The starting design is a 93-residue minibinder that lays four strands and their loops against a homing endonuclease LAGLIDADG domain-containing protein from Basidiomycota. All structures and outcomes here are computed from models of the interface, not measured.

Target: MKNINTNIFHPPWVVGFIDGEGTFFIGLNPNKTMALGVQVQLQFSVTQHIRDVMLMNNLVNFFNAGYIAPDGTSKVQFRMRDFGQLENNLFPLLDQYPLMTQKRLDAEAFRKVHSMMKQGLHLTSTGLDEIRAIKSTMNRARMTGYKKS

Starting binder: MSKAKRKPKKALEKAKKKLSPDVAAEVKKLIAKVEASDDDLDDVNVDVLKDDDGNDVYIFNFSPDGGIDKPNLFLIVTVSGDDVTIYGFKFIR

Predicted starting complex, target first:
Amino acid sequence: MKNINTNIFHPPWVVGFIDGEGTFFIGLNPNKTMALGVQVQLQFSVTQHIRDVMLMNNLVNFFNAGYIAPDGTSKVQFRMRDFGQLENNLFPLLDQYPLMTQKRLDAEAFRKVHSMMKQGLHLTSTGLDEIRAIKSTMNRARMTGYKKS
Amino acid sequence: MSKAKRKPKKALEKAKKKLSPDVAAEVKKLIAKVEASDDDLDDVNVDVLKDDDGNDVYIFNFSPDGGIDKPNLFLIVTVSGDDVTIYGFKFIR
């Protein structure tokens, strides 16, 4: 156990870590069982090299949610994809300890889509088009401009 | 049990011996499910990676309700020769 004091998982520290290492992702996956042919999938994740797998395990323990999966040959990923876990175990943390970087904008977009999905809007053509628009403003697309949507 | 399940099963058996009795009982149920099935287990996912030293790292995710996005038991085990190290365990109800 080196480089990080894993005996203390303090909520502001976790939020700072998410600010640096977290990814909020909106997946638009082909799915023939959906009326519009697309499944919207939300994923919050943190990826680290396999040597830091204990940190990923500590995130599962901290959130009491999520799981660990491979991310390529030498990395592991903490993942939270479950709709309820996002609402009950992730969002309250971010309400109490807001992110401080441009990643906050990604989290807000992610959370807006979660709210739209609660209303079933992802099952409508108009709602799905709005979700596509929101996704297009996130992460890499945002690098060259400031959000205005 | 298929040959593909022998190494993960051996890792689970060794890890079970190092766990608390309550956790070992849950792992025993998992091993029994692996033994009873010829298929890839719908409620058990096993991933294998290599660490920097070339050791096998097994990641077990168990989802008894078929919810692959919310496993309620996971276990992370490394194997180096005859030695087994448990990096993580969680049972989420």

In the middle, binder Ile59, Phe74 and Ile76 gather around target Ile68, whose backbone hydrogen-bonds to binder Asn61. Binder Asp47 and Leu49 rest on target Pro70. Salt bridges join binder Asp52 to target Arg51, and binder Asp69 to target Arg81. Every replacement below is in the binder.

Tyr87Leu is predicted to be advantageous and becomes the running best. The tyrosine touches Val53 and Met54 on a target helix, while leucine reaches only Val53. A smaller nonpolar side chain may sit more comfortably there.

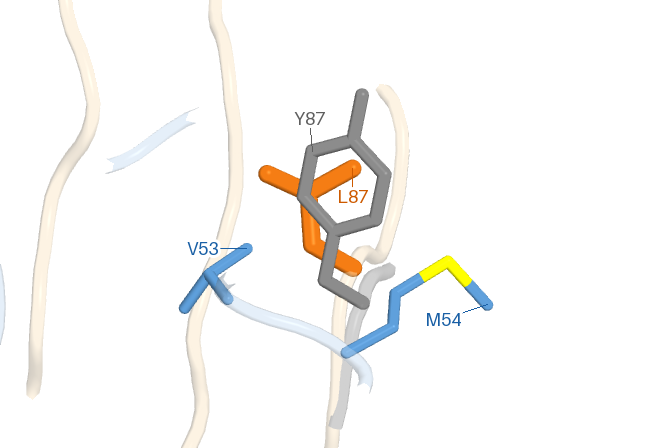
Tyr87Leu beside target Val53 and Met54, with the old side chain gray, the new one orange and target residues blue. Throughout, dashed lines are the polar contacts of just the one model drawn; some don't hold up in repeat predictions, and the text doesn't count them.

Ile68Gly + Lys70Glu gives a poorer predicted binder. Glycine gives up a glancing contact with target Tyr67. Glutamate adds hydrogen bonds to the backbone of target Arg81 and Asp82, but binder Asp69 loses its salt bridge. That loss, or placing an acid beside target Asp82, could outweigh the gains.

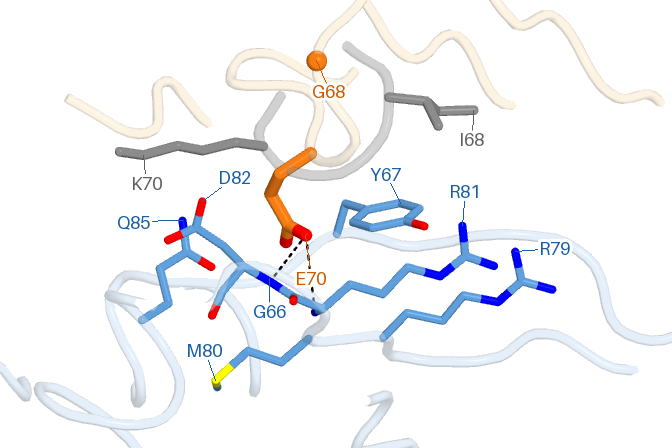
Ile68Gly + Lys70Glu with target Tyr67, Arg81, Asp82 and Gln85.

Leu49Val + Asn61His reduces predicted binding. Valine keeps target Pro70 and adds Ile50 and Ser74, while histidine preserves the hydrogen bond to target Ile68 and meets Tyr67. These contacts do not explain the decline.

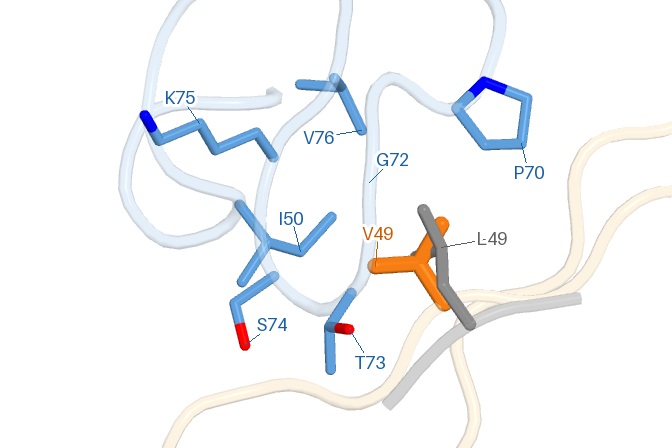
Leu49Val with target Ile50, Pro70 and Ser74.

Asp52Ile + Pro71Ile is strongly disfavored by the calculation, which finds no reliable placement for the binder. One replacement removes the charge that pairs with target Arg51, and the other removes a rigid loop residue lying against target Tyr67. Either could be responsible.

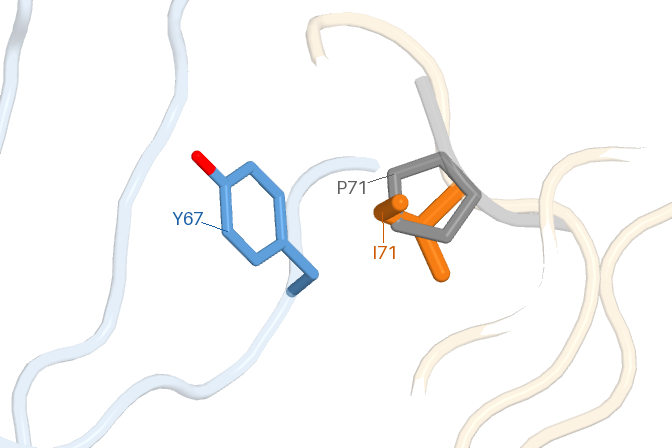
Pro71Ile beside target Tyr67.

Leu49Lys + Lys50Arg is predicted to be very damaging, and the binding arrangement becomes uncertain. Binder Lys50 only grazes the target, so the likelier problem is putting a charge where leucine covers the nonpolar ring of target Pro70.

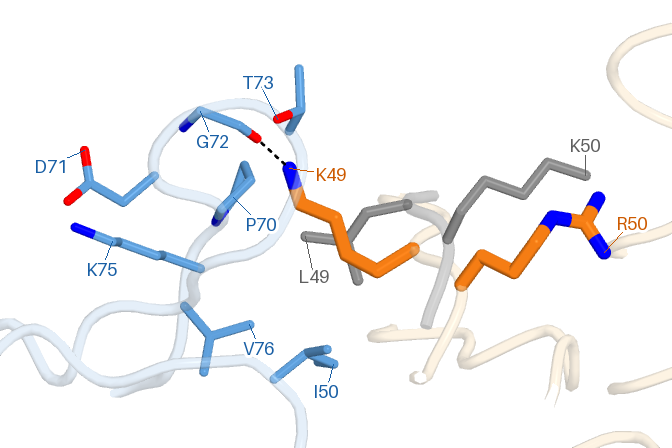
Leu49Lys + Lys50Arg with target Ile50, Pro70 and Thr73.

With Lys70Pro + Pro71Val, predicted binding is reduced. The two positions still touch target Asp82 and Tyr67, respectively. Moving the proline may strain the loop, or the positive charge may be missed, but the contacts leave the cause open.

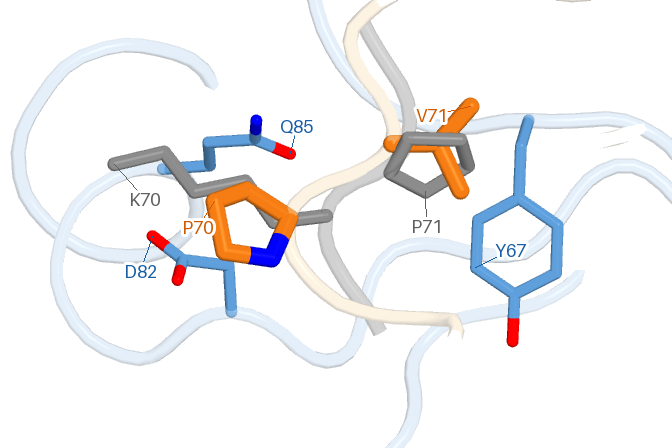
Lys70Pro + Pro71Val with target Tyr67, Asp82 and Gln85.

Phe74Val + Phe89His greatly improves predicted binding, and both join Leu87 in the running best. Valine keeps target Val60 and Ile68 and trades Asn57 for Tyr67. Position 89 loses its backbone hydrogen bond to target Asn57, while binder Asp69 gains a hydrogen bond to target Tyr67 and binder Leu49 reaches target Val76. Shedding bulk may let the sheet settle differently, although neither replacement can take the credit alone.

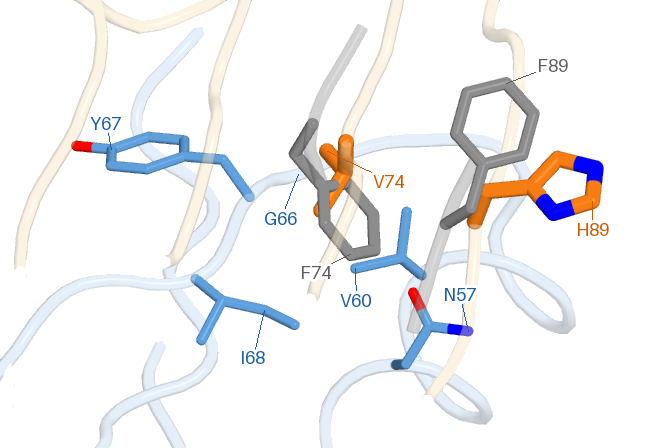
Phe74Val + Phe89His with target Asn57, Val60, Tyr67 and Ile68.

The candidate Ile59Met + Lys90Gln is a far poorer predicted binder, with no dependable model of the complex. In the running best, Ile59 sits on target Ile68 and Lys90 lies along target Val60, Asn61 and Asn64. A more flexible side chain at 59 or a shorter, neutral one at 90 might loosen these contacts.

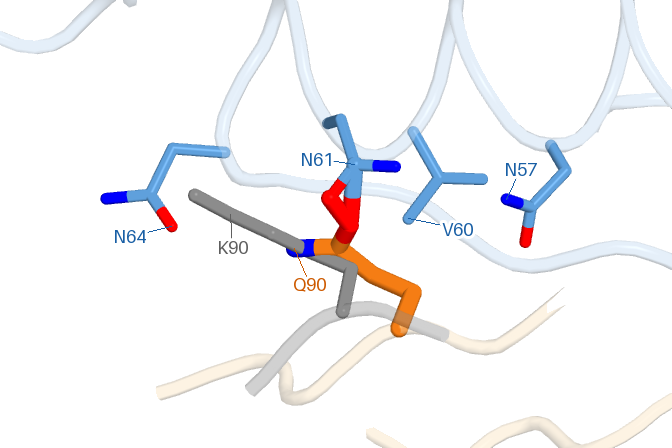
Lys90Gln with target Asn57, Val60, Asn61 and Asn64.

Leu49Asn sharply reduces predicted binding. Leucine spans target Ile50, Pro70 and Val76, whereas asparagine retains only Ile50 and hydrogen-bonds to the backbone of target Lys75. The polar bond apparently cannot repay the lost cover over a hydrophobic patch.

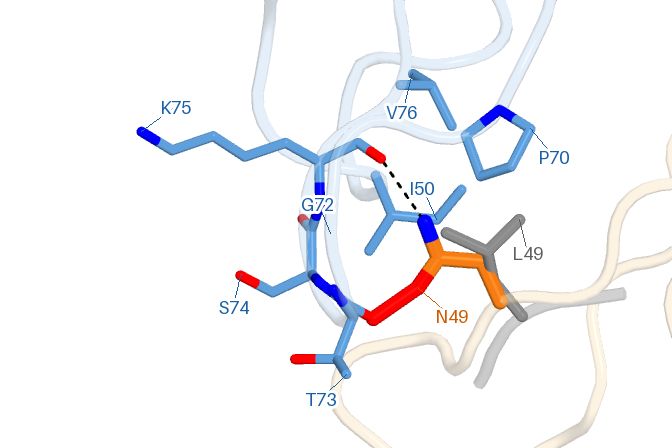
Leu49Asn with target Ile50, Pro70, Lys75 and Val76.

His89Tyr + Ile92Pro is predicted to be tolerated, with no real gain, so the running best stands. Proline abandons the isoleucine's contacts with target Val60, Asn64 and Ala65. Meanwhile, the tyrosine makes a backbone hydrogen bond to target Asn61, and binder Lys70 forms a salt bridge with target Asp82. Gains and losses may roughly cancel.

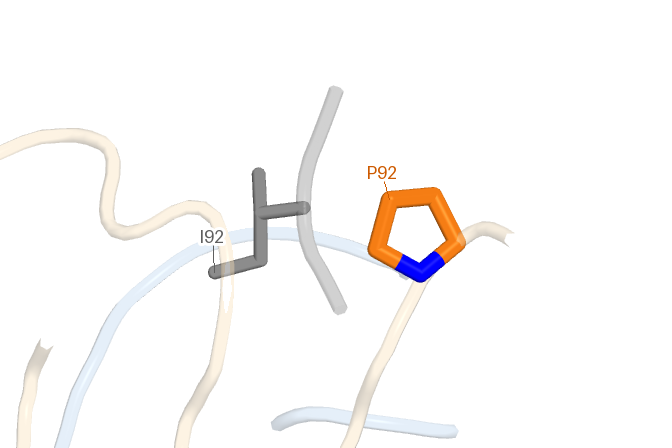
Ile92Pro, with the old binder laid onto the new pose and no target residue near enough to draw.

Ile59Phe + Ile92Gln is favored by the calculation and is carried forward. Where isoleucine at 59 touches only target Ile68, phenylalanine also reaches Val53, Pro70 and Val76, bridging the target's helix and strands. Glutamine at 92 merely brushes target Asn64. The broader hydrophobic contact is a plausible source of the gain, though it is not tested separately.

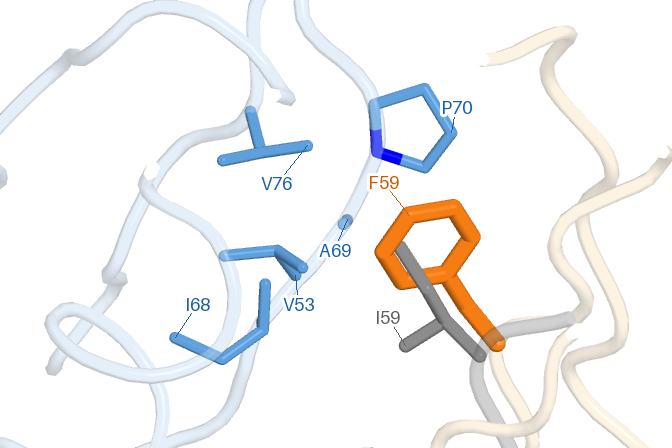
Ile59Phe with target Val53, Ile68, Pro70 and Val76.

For Asp51Trp + His89Gln, predicted binding is much reduced. Tryptophan lies against target Ile50 and Arg51, where aspartate hardly made contact, but binder Asp52 loses its salt bridge to that arginine. Position 89 also loses a backbone hydrogen bond to target Asn61. The large ring may be disturbing a more valuable charge pair.

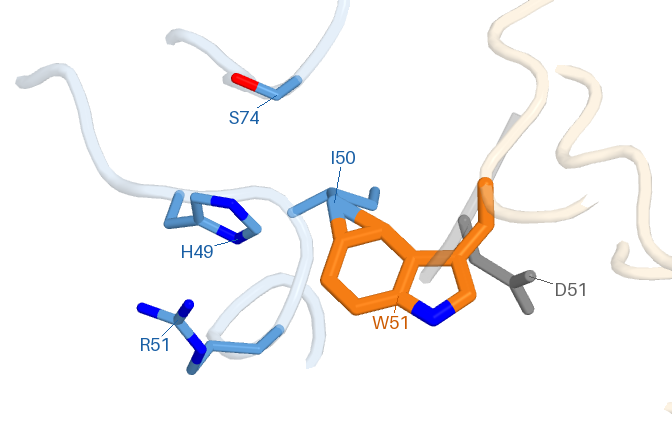
Asp51Trp with target His49, Ile50, Arg51 and Ser74.

Asp47Trp + Lys70Tyr is predicted to be severely damaging, and the binder cannot be placed with confidence. The original aspartate touches target Pro70, and the lysine touches target Asp82 and Gln85. Aromatic bulk may fit poorly at either site, and tyrosine offers no charge to complement the target's acid.

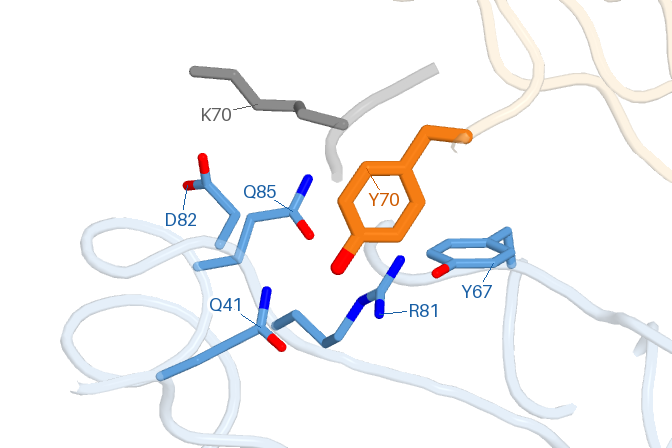
Lys70Tyr laid onto the earlier design's pose, with target Tyr67, Arg81, Asp82 and Gln85.

Asn61Tyr + Lys70Leu makes a much poorer predicted binder. Tyrosine touches target Ala69 but gives up the asparagine's contact with target Tyr67 and its hydrogen bond to the target Ile68 backbone. Leucine sits against charged target Arg81 and Asp82. Both replacements seem to put greasier side chains where polar ones are better suited.

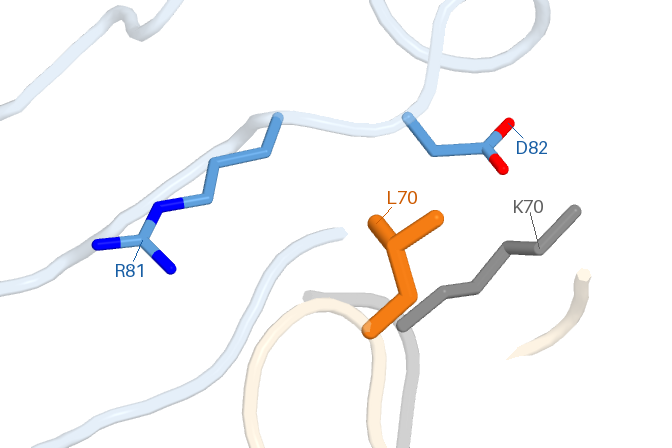
Lys70Leu with target Arg81 and Asp82, the old binder laid onto the new pose.

Lys50Met is disfavored by the calculation. Lysine only skims target Ile50 and Thr73, and methionine skims Thr73 alone, so direct contacts offer little explanation. A longer-range effect of losing the charge is possible.

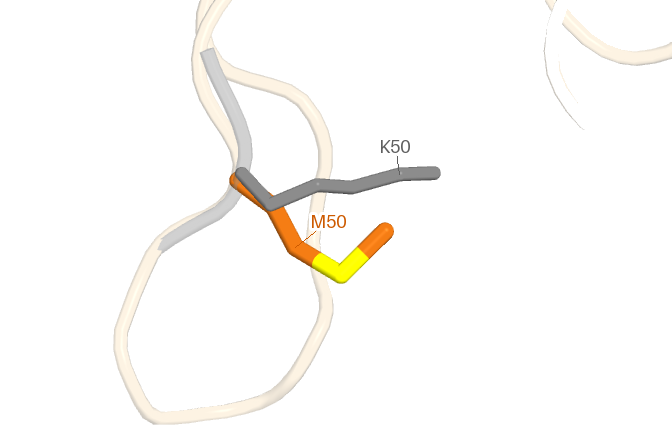
Lys50Met, with no target residue close enough to draw.

Leu49Met + Ile68Gly leaves predicted binding essentially unchanged and is not kept. Methionine holds target Ile50 and Pro70 while exchanging Thr73 for Ser74 and Val76, and binder position 68 stays marginal. This fits a preference at 49 for a fairly long hydrophobic side chain.

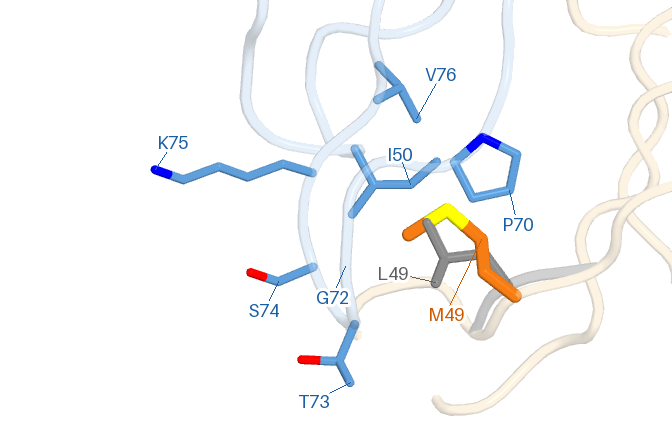
Leu49Met with target Ile50, Pro70, Ser74 and Val76.

Gly88Met + Gln92Leu is heavily disfavored by the calculation. Methionine gains contact with target Asn57 and Val60, and leucine with target Asn64 and Ala65. However, binder Phe59 loses target Val53, and binder Asp69 and Lys70 lose target Asp82 and Gln85, respectively. Extra bulk on the fourth strand may lever the binder away from its other contacts.

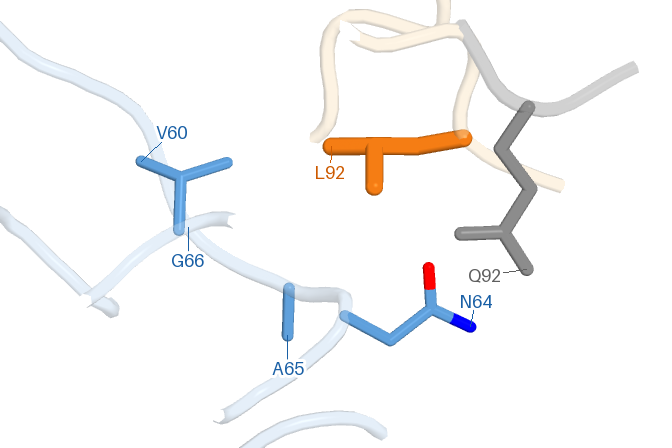
Gln92Leu with target Val60, Asn64, Ala65 and Gly66.

The best candidate overall carries Ile59Phe + Phe74Val + Tyr87Leu + Phe89His + Ile92Gln. It is a far better predicted binder than the start, and its interface is modelled with confidence.

Final binder: MSKAKRKPKKALEKAKKKLSPDVAAEVKKLIAKVEASDDDLDDVNVDVLKDDDGNDVYFFNFSPDGGIDKPNLVLIVTVSGDDVTILGHKFQR

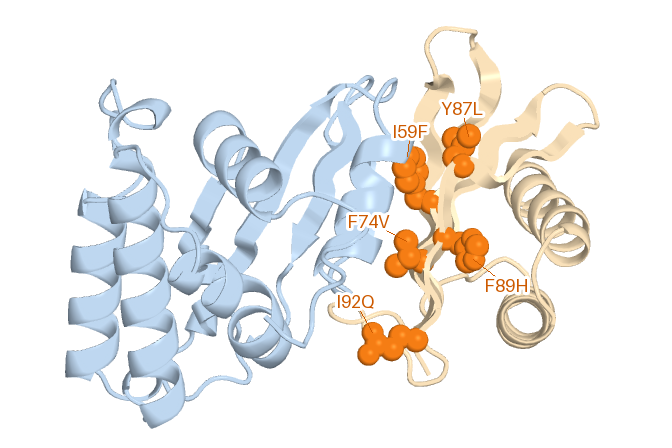
The whole final complex, with the target pale blue, the binder pale orange and side chains that differ from the start as orange spheres.

For this target, the predictions favor a hydrophobic center. Binder Phe59 covers target Val53, Ile68, Pro70 and Val76, supported by binder Ile76, while leucine or methionine at 49 covers target Ile50 and Pro70. Nearby, the favored designs use modest side chains, with leucine at 87 and valine at 74 together with histidine at 89.

Around that center, they retain binder Asn61 for its hydrogen bond to the target backbone, binder Asp52 and Asp69 opposite target Arg51 and Arg81, and binder Lys70 beside target Asp82. Binder Pro71 and Lys90 also stay, although the evidence for all these surrounding positions comes from paired replacements. The calculations argue against polar side chains at binder position 49, against exchanging binder Lys50 for methionine, and against added bulk at the edges that gains local contact while disturbing the salt bridges or the hydrophobic center.